# Tuning a minibinder against a peptidase M15A domain

The target is a peptidase M15A C-terminal domain-containing protein, though the sequence here may cover only one domain of it. The binding site spans a helical face, a neighboring strand and the surrounding loops, mixing hydrophobic and charged side chains.

Target sequence: MTQSQTALKNNIYNEPNAEQIENLRQLCQTILQPIREDFQLPIKITSGFRSPELCEILGSKSTSQHCANECAAADFEIPGVDNKKVFRHIIENLPFDQIILEYYDESDINSGWIHVSWSPNPREQALTKDKEGYKTW

Starting minibinder, 94 residues: MKSEALKLLEEYAKQAGAKILSREETEDGWVVVFLRAKYSLEKFLEVFPDYHDGRVSSPPFPPESDIFLFPSPPYIDEETGMIIPQFVALYLKQ

Computed backbone of the complex, before any changes:
């Protein structure tokens, strides 16, 4: 039995529930769609929703926003656009809960990705992350 | 009449080997679509090798579409134990 099969047999939710769907809708409506409209380019989503149970079994922290029921998160980039510029744009203009510029290398503007979350009670927390961990923006 | 986004999602689902299982509209004009791949995870990765359970690579659908496509927890077939990728897509009804 694989780890993935074991994780899913531990009563892991197969479909998002209504609360998780509403949180994804809010993320799309208040953050992702405005970004797409402002930059006039498609958004490449590389990570999204996971149930808290699946995240725990896969070794993700239970506090990961991809895993939480009370918020929604996406990891994304806009191909061809400097990730740091998109990061700054969101901080200045949109109602984010948490935003993280992850593994961004100044020598390659297409490096890394952006993690952004929506929450009904936003923290407005901006961080960077690399091999040495998190830093406040 | 089908919206352009639904037509695109249906076309990409056909090409990617995924099936639309449900479609719901919200009061705010969003459409929520739940999809399941036709292949087990192992086979799916042979066809779409850039997909890594949604953590590292794009979903199998083109990233430049007008649709927001999120990985969802996979379906497990209780009889065979096969792990089948699933997705939730959202788009704004025009």

None of these binders has been made or tested, so every structure and outcome is a computed prediction. Each design adds mutations to the current lead, initially the starting binder, and is compared with it. Mutated residues always belong to the binder.

## Design 1: Asp53 to Glu, Phe68 to Met

True or false: these mutations would cost the binder some of its binding?

Result: False; predicted binding is retained, and the lead stays. Phe68, on a binder strand, rests against the target's Cys28, Leu32, Gln33, Arg36 and Ile45. Methionine keeps all but Arg36, so a flexible hydrophobic chain seems an adequate substitute. Loop position 53 only grazes the target with either acid.

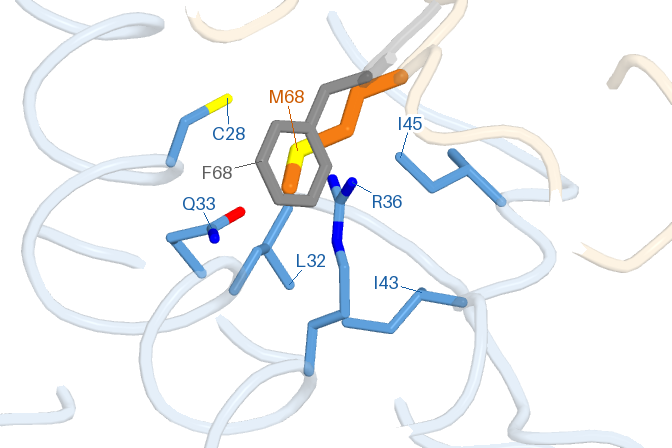
Phe68 to Met near the target's Cys28, Leu32, Arg36 and Ile45, with the old side chain gray, the new one orange and target residues blue. These views use one predicted model apiece and draw its polar contacts as dashes; the description keeps to bonds found in a majority of the models.

## Design 2: Asp66 to Phe, Gln86 to Glu

Would this pair hurt the binder's grip?

Result: Yes, predicted binding weakens sharply, and no reliable pose emerges. In the lead, loop residue Asp66 makes a backbone hydrogen bond with the target's Arg36, and strand residue Gln86 bonds to the target's Asn14 backbone. Phenylalanine may crowd the loop, while glutamate lacks glutamine's hydrogen-bond donor. Either could be responsible.

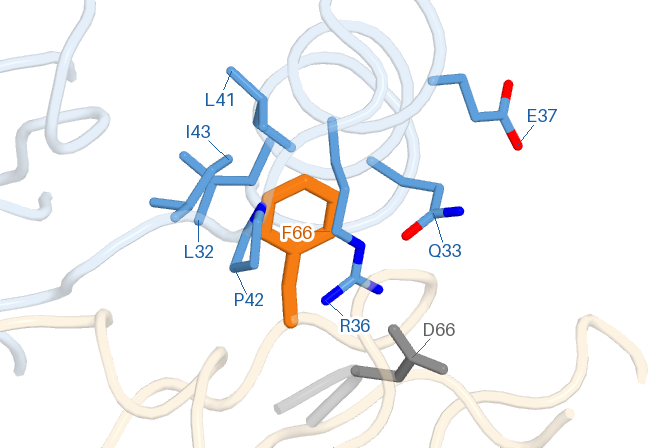
Asp66 to Phe, laid onto the earlier pose, near the target's Gln33, Arg36 and Pro42.

## Design 3: Phe34 to Trp, Phe68 to Ile

What's the likely effect of these two strand mutations?

Result: Likely a loss in binding, with the binder's placement uncertain. Phe34 lies against the target's Glu15 and Pro16, where tryptophan may be too bulky. Isoleucine keeps position 68 hydrophobic, but its short, branched shape may not reach as far as phenylalanine or methionine.

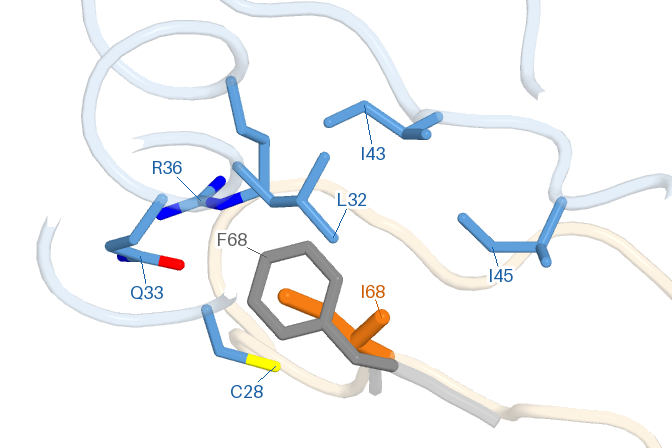
Phe68 to Ile beside the target's Cys28, Leu32, Gln33 and Ile45.

## Design 4: Ser65 to Thr, Phe68 to Gln, Ile83 to Thr

Were the binder to carry all three, how would it fare?

Result: Likely far worse than the current lead, without a dependable pose. Ser65 only skims the target and Ile83 makes no lasting contact, so suspicion falls on Gln68. It resembles methionine in length but would bring a polar amide to a largely hydrophobic patch.

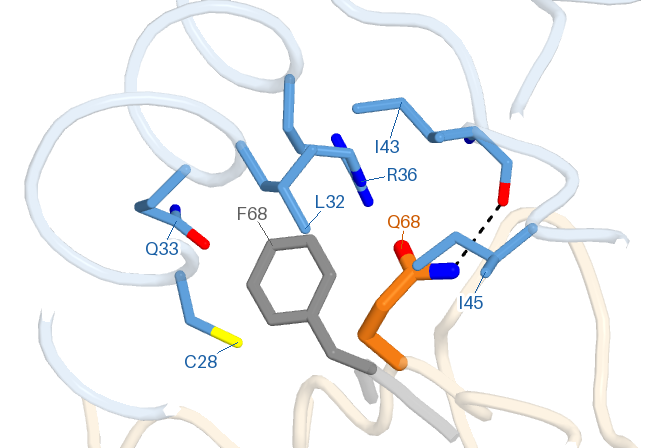
Phe68 to Gln near the target's Cys28, Leu32, Ile43 and Ile45.

## Design 5: Ser65 to Arg, Phe70 to Asn

Suppose these mutations were introduced. What would happen to binding?

Result: It would probably weaken greatly, and the model cannot settle on a pose. Strand residue Phe70 nestles among the target's Leu24, Cys28, Leu32 and Ile45, a surface that small, polar asparagine would cover poorly. Arg65 could also be repelled by the target's nearby Arg36.

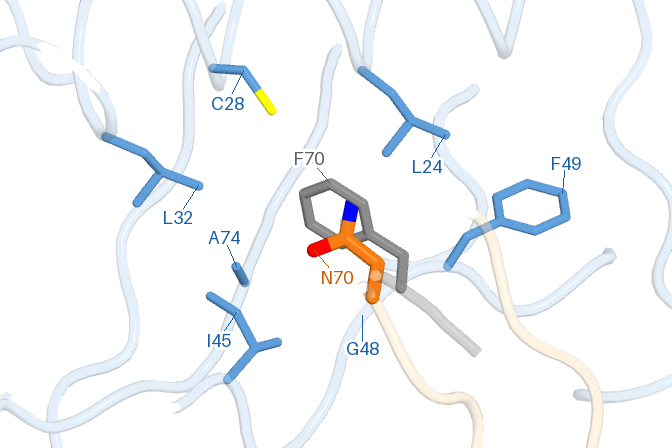
Phe70 to Asn among the target's Leu24, Cys28, Leu32 and Ile45.

## Design 6: Val32 to Phe, Pro63 to Val

What do these mutations do to the interaction?

Result: Nothing notable; it is predicted to hold, and the lead is unchanged. Phe32 keeps valine's contact with the target's Ile21 and also reaches Arg25. Loop position 63 trades a glancing touch on the target's Pro42 and Ile43 for packing against Arg36. The pose shifts, adding polar contacts with the target's Glu15 and Asp75 but losing Gln86's hydrogen bond, so gains and losses may cancel.

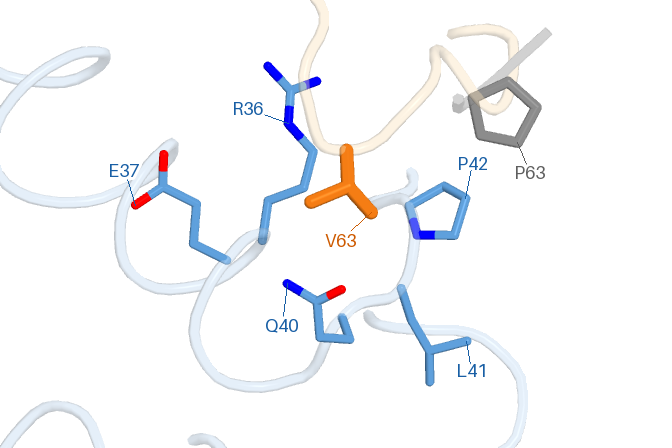
Pro63 to Val, with the old binder laid onto the new pose, near the target's Arg36, Gln40 and Pro42.

## Design 7: Leu9 to Val, Leu45 to Lys, Asp66 to Pro

True or false: this trio would cost some binding?

Result: False; computed binding is about the same, and the lead stays. The binder's helical positions 9 and 45 make no consistent target contact, before or after. Pro66 gives up the bond to the target's Arg36. As the pose shifts, the binder's Trp30 and Phe68 lose contacts, but its Ser58 gains hydrogen bonds to the target's Ile45 backbone, perhaps compensating.

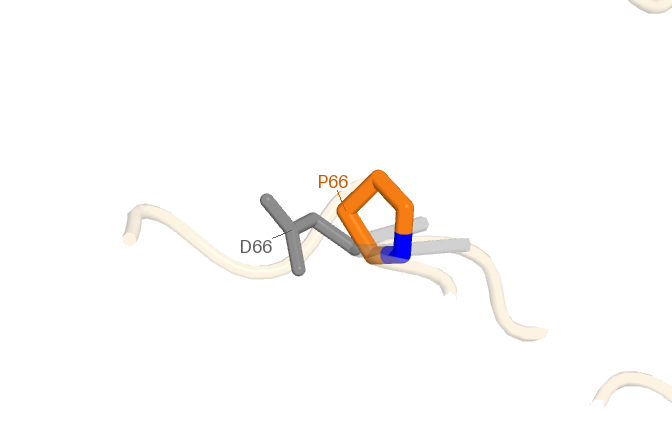
Asp66 to Pro, with the old binder laid onto the new pose and no target residue close enough to draw.

## Design 8: Pro73 to Gln, Leu90 to Lys

Would this variant loosen the binder's hold?

Result: Yes, weaker binding is expected, and the pose is uncertain. Loop residue Pro73 sits against the target's Phe49 and Ser51, and glutamine would remove its rigid ring. Strand residue Leu90 contacts the target's Leu24 and Arg25, where lysine would put positive charge beside both a hydrophobic residue and a like charge.

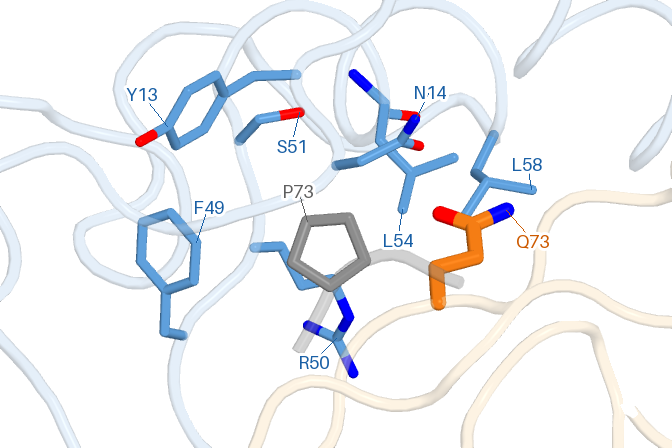
Pro73 to Gln, laid onto the earlier pose, near the target's Phe49, Arg50 and Ser51.

## Design 9: Asp53 to Glu, Leu69 to Val, Ile76 to Glu

What's the likely effect of this combination?

Result: Likely a large loss in binding, with no trustworthy pose. All three original residues merely brush the target, so contacts don't explain it. Glu53 was tolerated in design 1, which hints that the strand mutations at 69 or 76 disturb the binder's own structure.

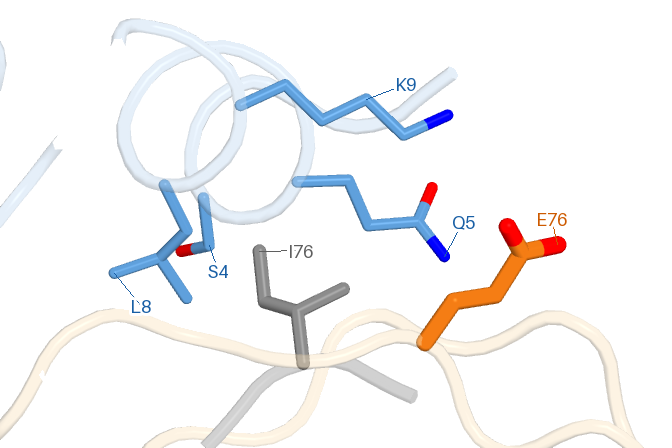
Ile76 to Glu, laid onto the earlier pose, near the target's Ser4, Gln5, Leu8 and Lys9.

## Design 10: Pro63 to Glu, Gln86 to His

How would a binder carrying this pair fare against the current lead?

Result: Likely far better, and it becomes the lead, carrying both mutations. His86 packs against the target's Asn14, where glutamine made a backbone hydrogen bond, while Glu63 only grazes Pro42. The binder repositions, bringing its Arg55, Pro73 and Tyr75 onto the target's Trp113, Arg50 and Asn10, respectively. Histidine's flat ring may favor this seating, but neither mutation is tested alone.

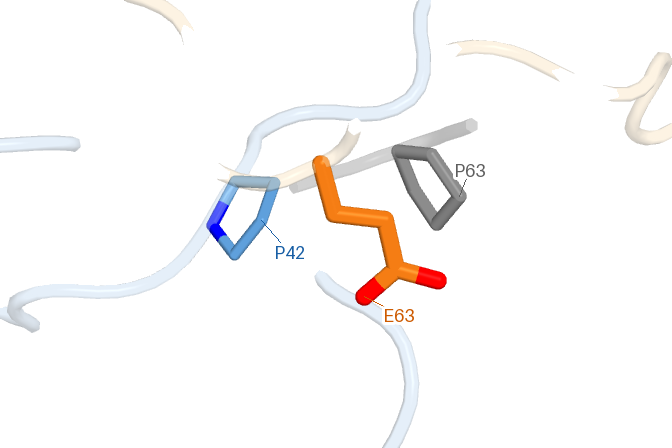
Pro63 to Glu, with the old binder laid onto the new pose, beside the target's Pro42.

## Design 11: Glu63 to Pro, Pro74 to Ser

Suppose both loop mutations were made. How would binding respond?

Result: It would probably weaken, so neither is kept. Pro63 actually touches more than glutamate did, reaching the target's Arg36, Gln40, Leu41 and Pro42, while Ser74 loses only a faint contact with Leu58. Contacts don't account for the drop; Pro74 may be holding its loop in shape.

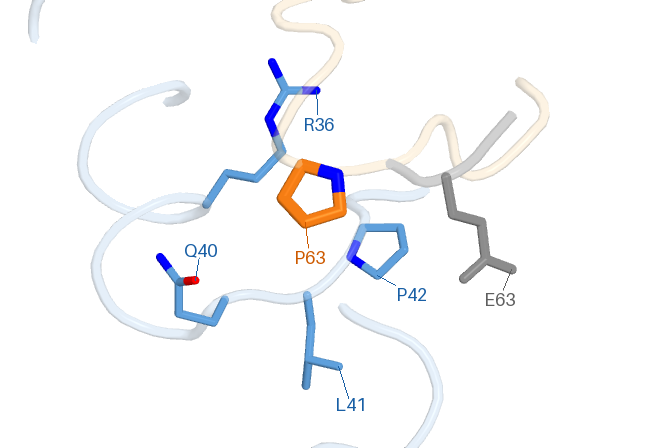
Glu63 to Pro, with the old binder laid onto the new pose, near the target's Arg36, Gln40, Leu41 and Pro42.

## Design 12: Arg55 to Glu, Phe68 to Gln, Ser72 to Leu

What does this set do to the interaction?

Result: It is predicted to loosen it drastically, leaving no reliable pose. In the lead, loop residue Arg55 forms salt bridges with the target's Asp75 and Glu77 and contacts Thr46 and Trp113. Glutamate would turn attraction into repulsion. Polar Gln68 is again a suspect, and Leu72 adds bulk where serine hardly meets the target.

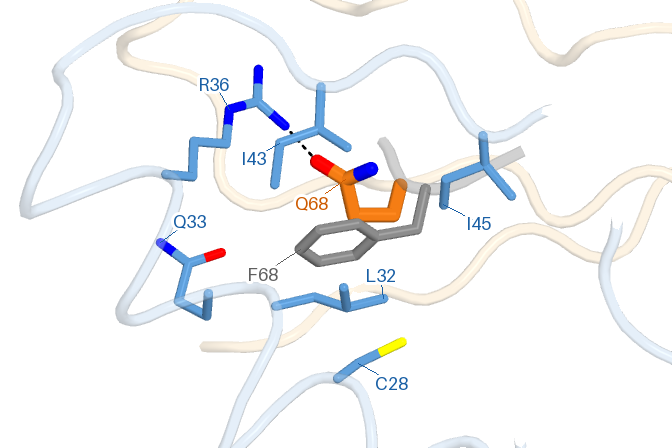
Phe68 to Gln against the target's Cys28, Leu32, Arg36 and Ile45.

## Design 13: Ser40 to Thr, Pro60 to Leu, Glu78 to Lys

True or false: these loop mutations would cost some binding?

Result: False; predicted binding improves, and all three pass into the new lead. Pro60 made no stable contact, whereas leucine reaches the target's Pro42, Lys44 and Pro79, whose rings and carbon chain suit a hydrophobic partner. The binder's Ser58 also settles against the target's Ile45. Thr40 and Lys78 make no lasting contact, so Leu60 is the plausible, though unproven, contributor.

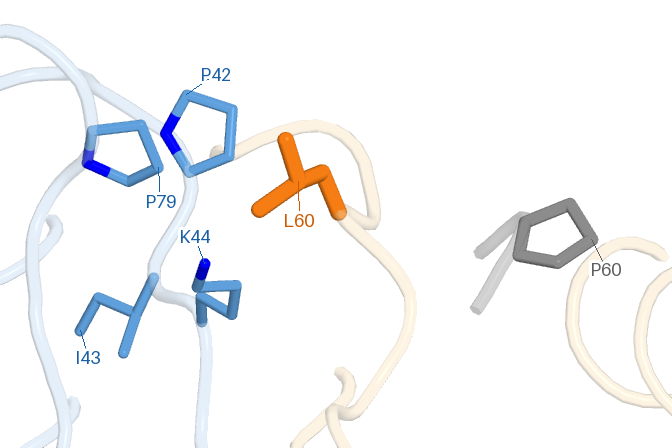
Pro60 to Leu, with the old binder laid onto the new pose, near the target's Pro42, Lys44 and Pro79.

## Design 14: Phe34 to His, Ser58 to Val, Phe61 to Leu

Would these mutations hurt the binder's grip?

Result: Yes, modelled binding weakens, and the lead stays. Ser58 hydrogen-bonds to the target's Ile45 through both backbone and side chain; valine has no hydroxyl and retains only a slight touch. His34 leaves the target's Asn14 and Glu15 for Ile21, and Leu61 loses a marginal contact. The shifted pose also breaks the salt bridge from Arg55 to the target's Asp75.

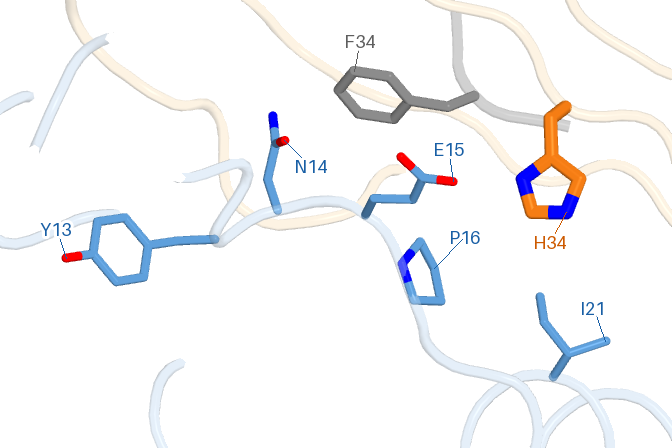
Phe34 to His near the target's Asn14, Glu15, Pro16 and Ile21.

## Design 15: Glu24 to Lys, Glu63 to Pro

What's the likely effect of this pair?

Result: Likely a gain in binding, and both mutations join the lead. Strand residue Glu24 only brushed the target's Ile21, but lysine's opposite charge allows a salt bridge with Glu15. Pro63 keeps the contacts glutamate makes in the previous lead, with the target's Arg36, Gln40 and Leu41, and adds Pro42. Proline's presence here suggests that Ser74 was the liability in design 11, and that His86 mattered more than Glu63 in design 10.

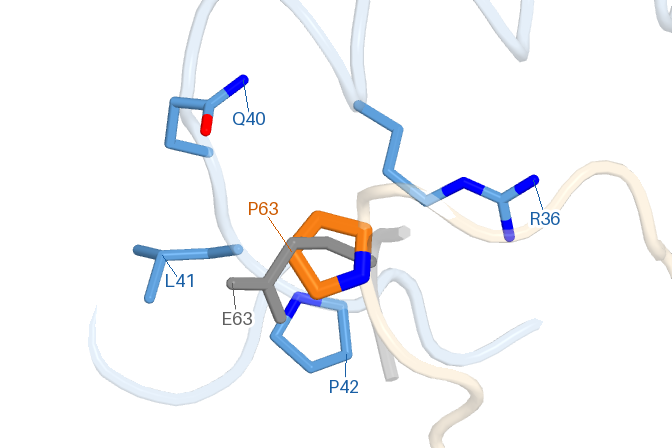
Glu63 to Pro beside the target's Arg36, Gln40, Leu41 and Pro42.

## Design 16: Arg23 to Lys, Leu60 to Glu

Were the binder to carry these, how would it compare?

Result: Likely on par with the current lead, which stays. Position 23 makes no consistent target contact either way. Glu60 still lies against the target's Pro42 and Pro79 but loses Lys44, despite their opposite charges. This position may need reach more than strict hydrophobicity.

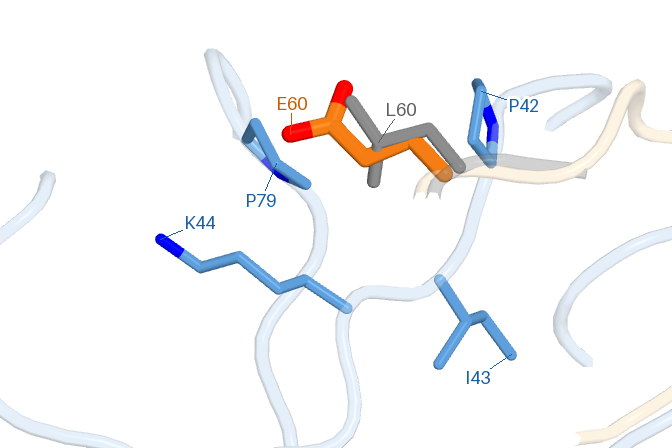
Leu60 to Glu near the target's Pro42, Lys44 and Pro79.

## Design 17: Trp30 to Met, Pro71 to His, Val88 to Gly

Suppose these three strand positions changed. What would happen to binding?

Result: It would probably weaken severely, so none is kept. Met30 holds the target's Arg25 but loses Cys28. His71 preserves the backbone bond to the target's Gly48 without proline's packing on Ile45 and Thr46. Gly88 has no side chain to cover the target's Pro16 and Phe49. Lys24's salt bridge also disappears, and the damage may well be cumulative.

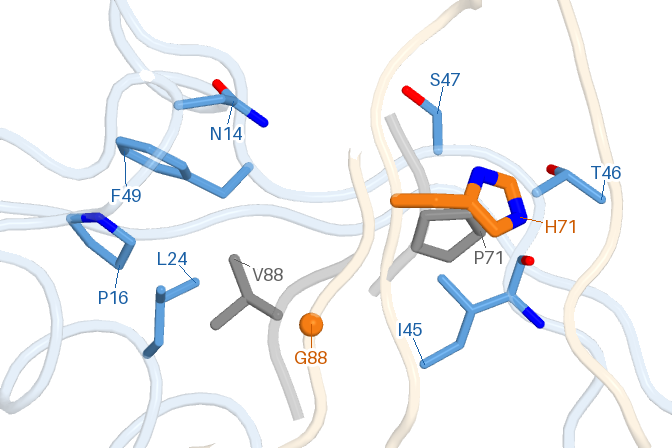
Pro71 to His and Val88 to Gly near the target's Pro16, Ile45, Thr46 and Phe49.

## The best binder

Design 15 is the best overall, with a confidently modelled interface and much stronger predicted binding than the start. It carries Glu24 to Lys, Ser40 to Thr, Pro60 to Leu, Glu78 to Lys and Gln86 to His.

Final sequence: MKSEALKLLEEYAKQAGAKILSRKETEDGWVVVFLRAKYTLEKFLEVFPDYHDGRVSSPLFPPESDIFLFPSPPYIDKETGMIIPHFVALYLKQ

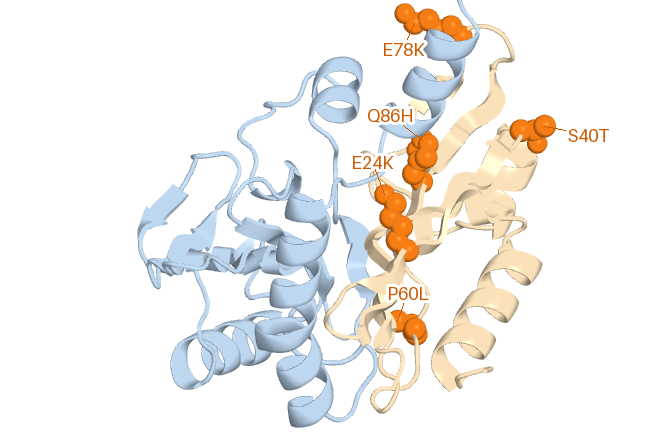
The final complex, with the target pale blue, the binder pale orange and side chains that differ from the start as orange spheres.

## What this target wants

Because mutations came in groups, preferences at single positions are inferences. The predictions favor large hydrophobic side chains at binder positions 68 and 70, over the target's patch around Cys28 and Leu32. Phenylalanine suits both, and methionine is tolerated at 68. Trp30, Phe34, Pro71, Pro73, Val88 and Leu90 extend the packing.

Around that core, they favor histidine at 86 against the target's Asn14, serine at 58 bonding to its Ile45 backbone, and a side chain at 60 that reaches its Pro42 and Pro79. Positive charges at binder positions 24 and 55 complement the target's Glu15 and Asp75.

They argue against polar residues at 68 and 70, acid at 55, lysine at 90 and glycine at 88. They also suggest leaving Leu69, Pro74 and Ile76 alone, since even residues that hardly touch the target may support the shape that fits it.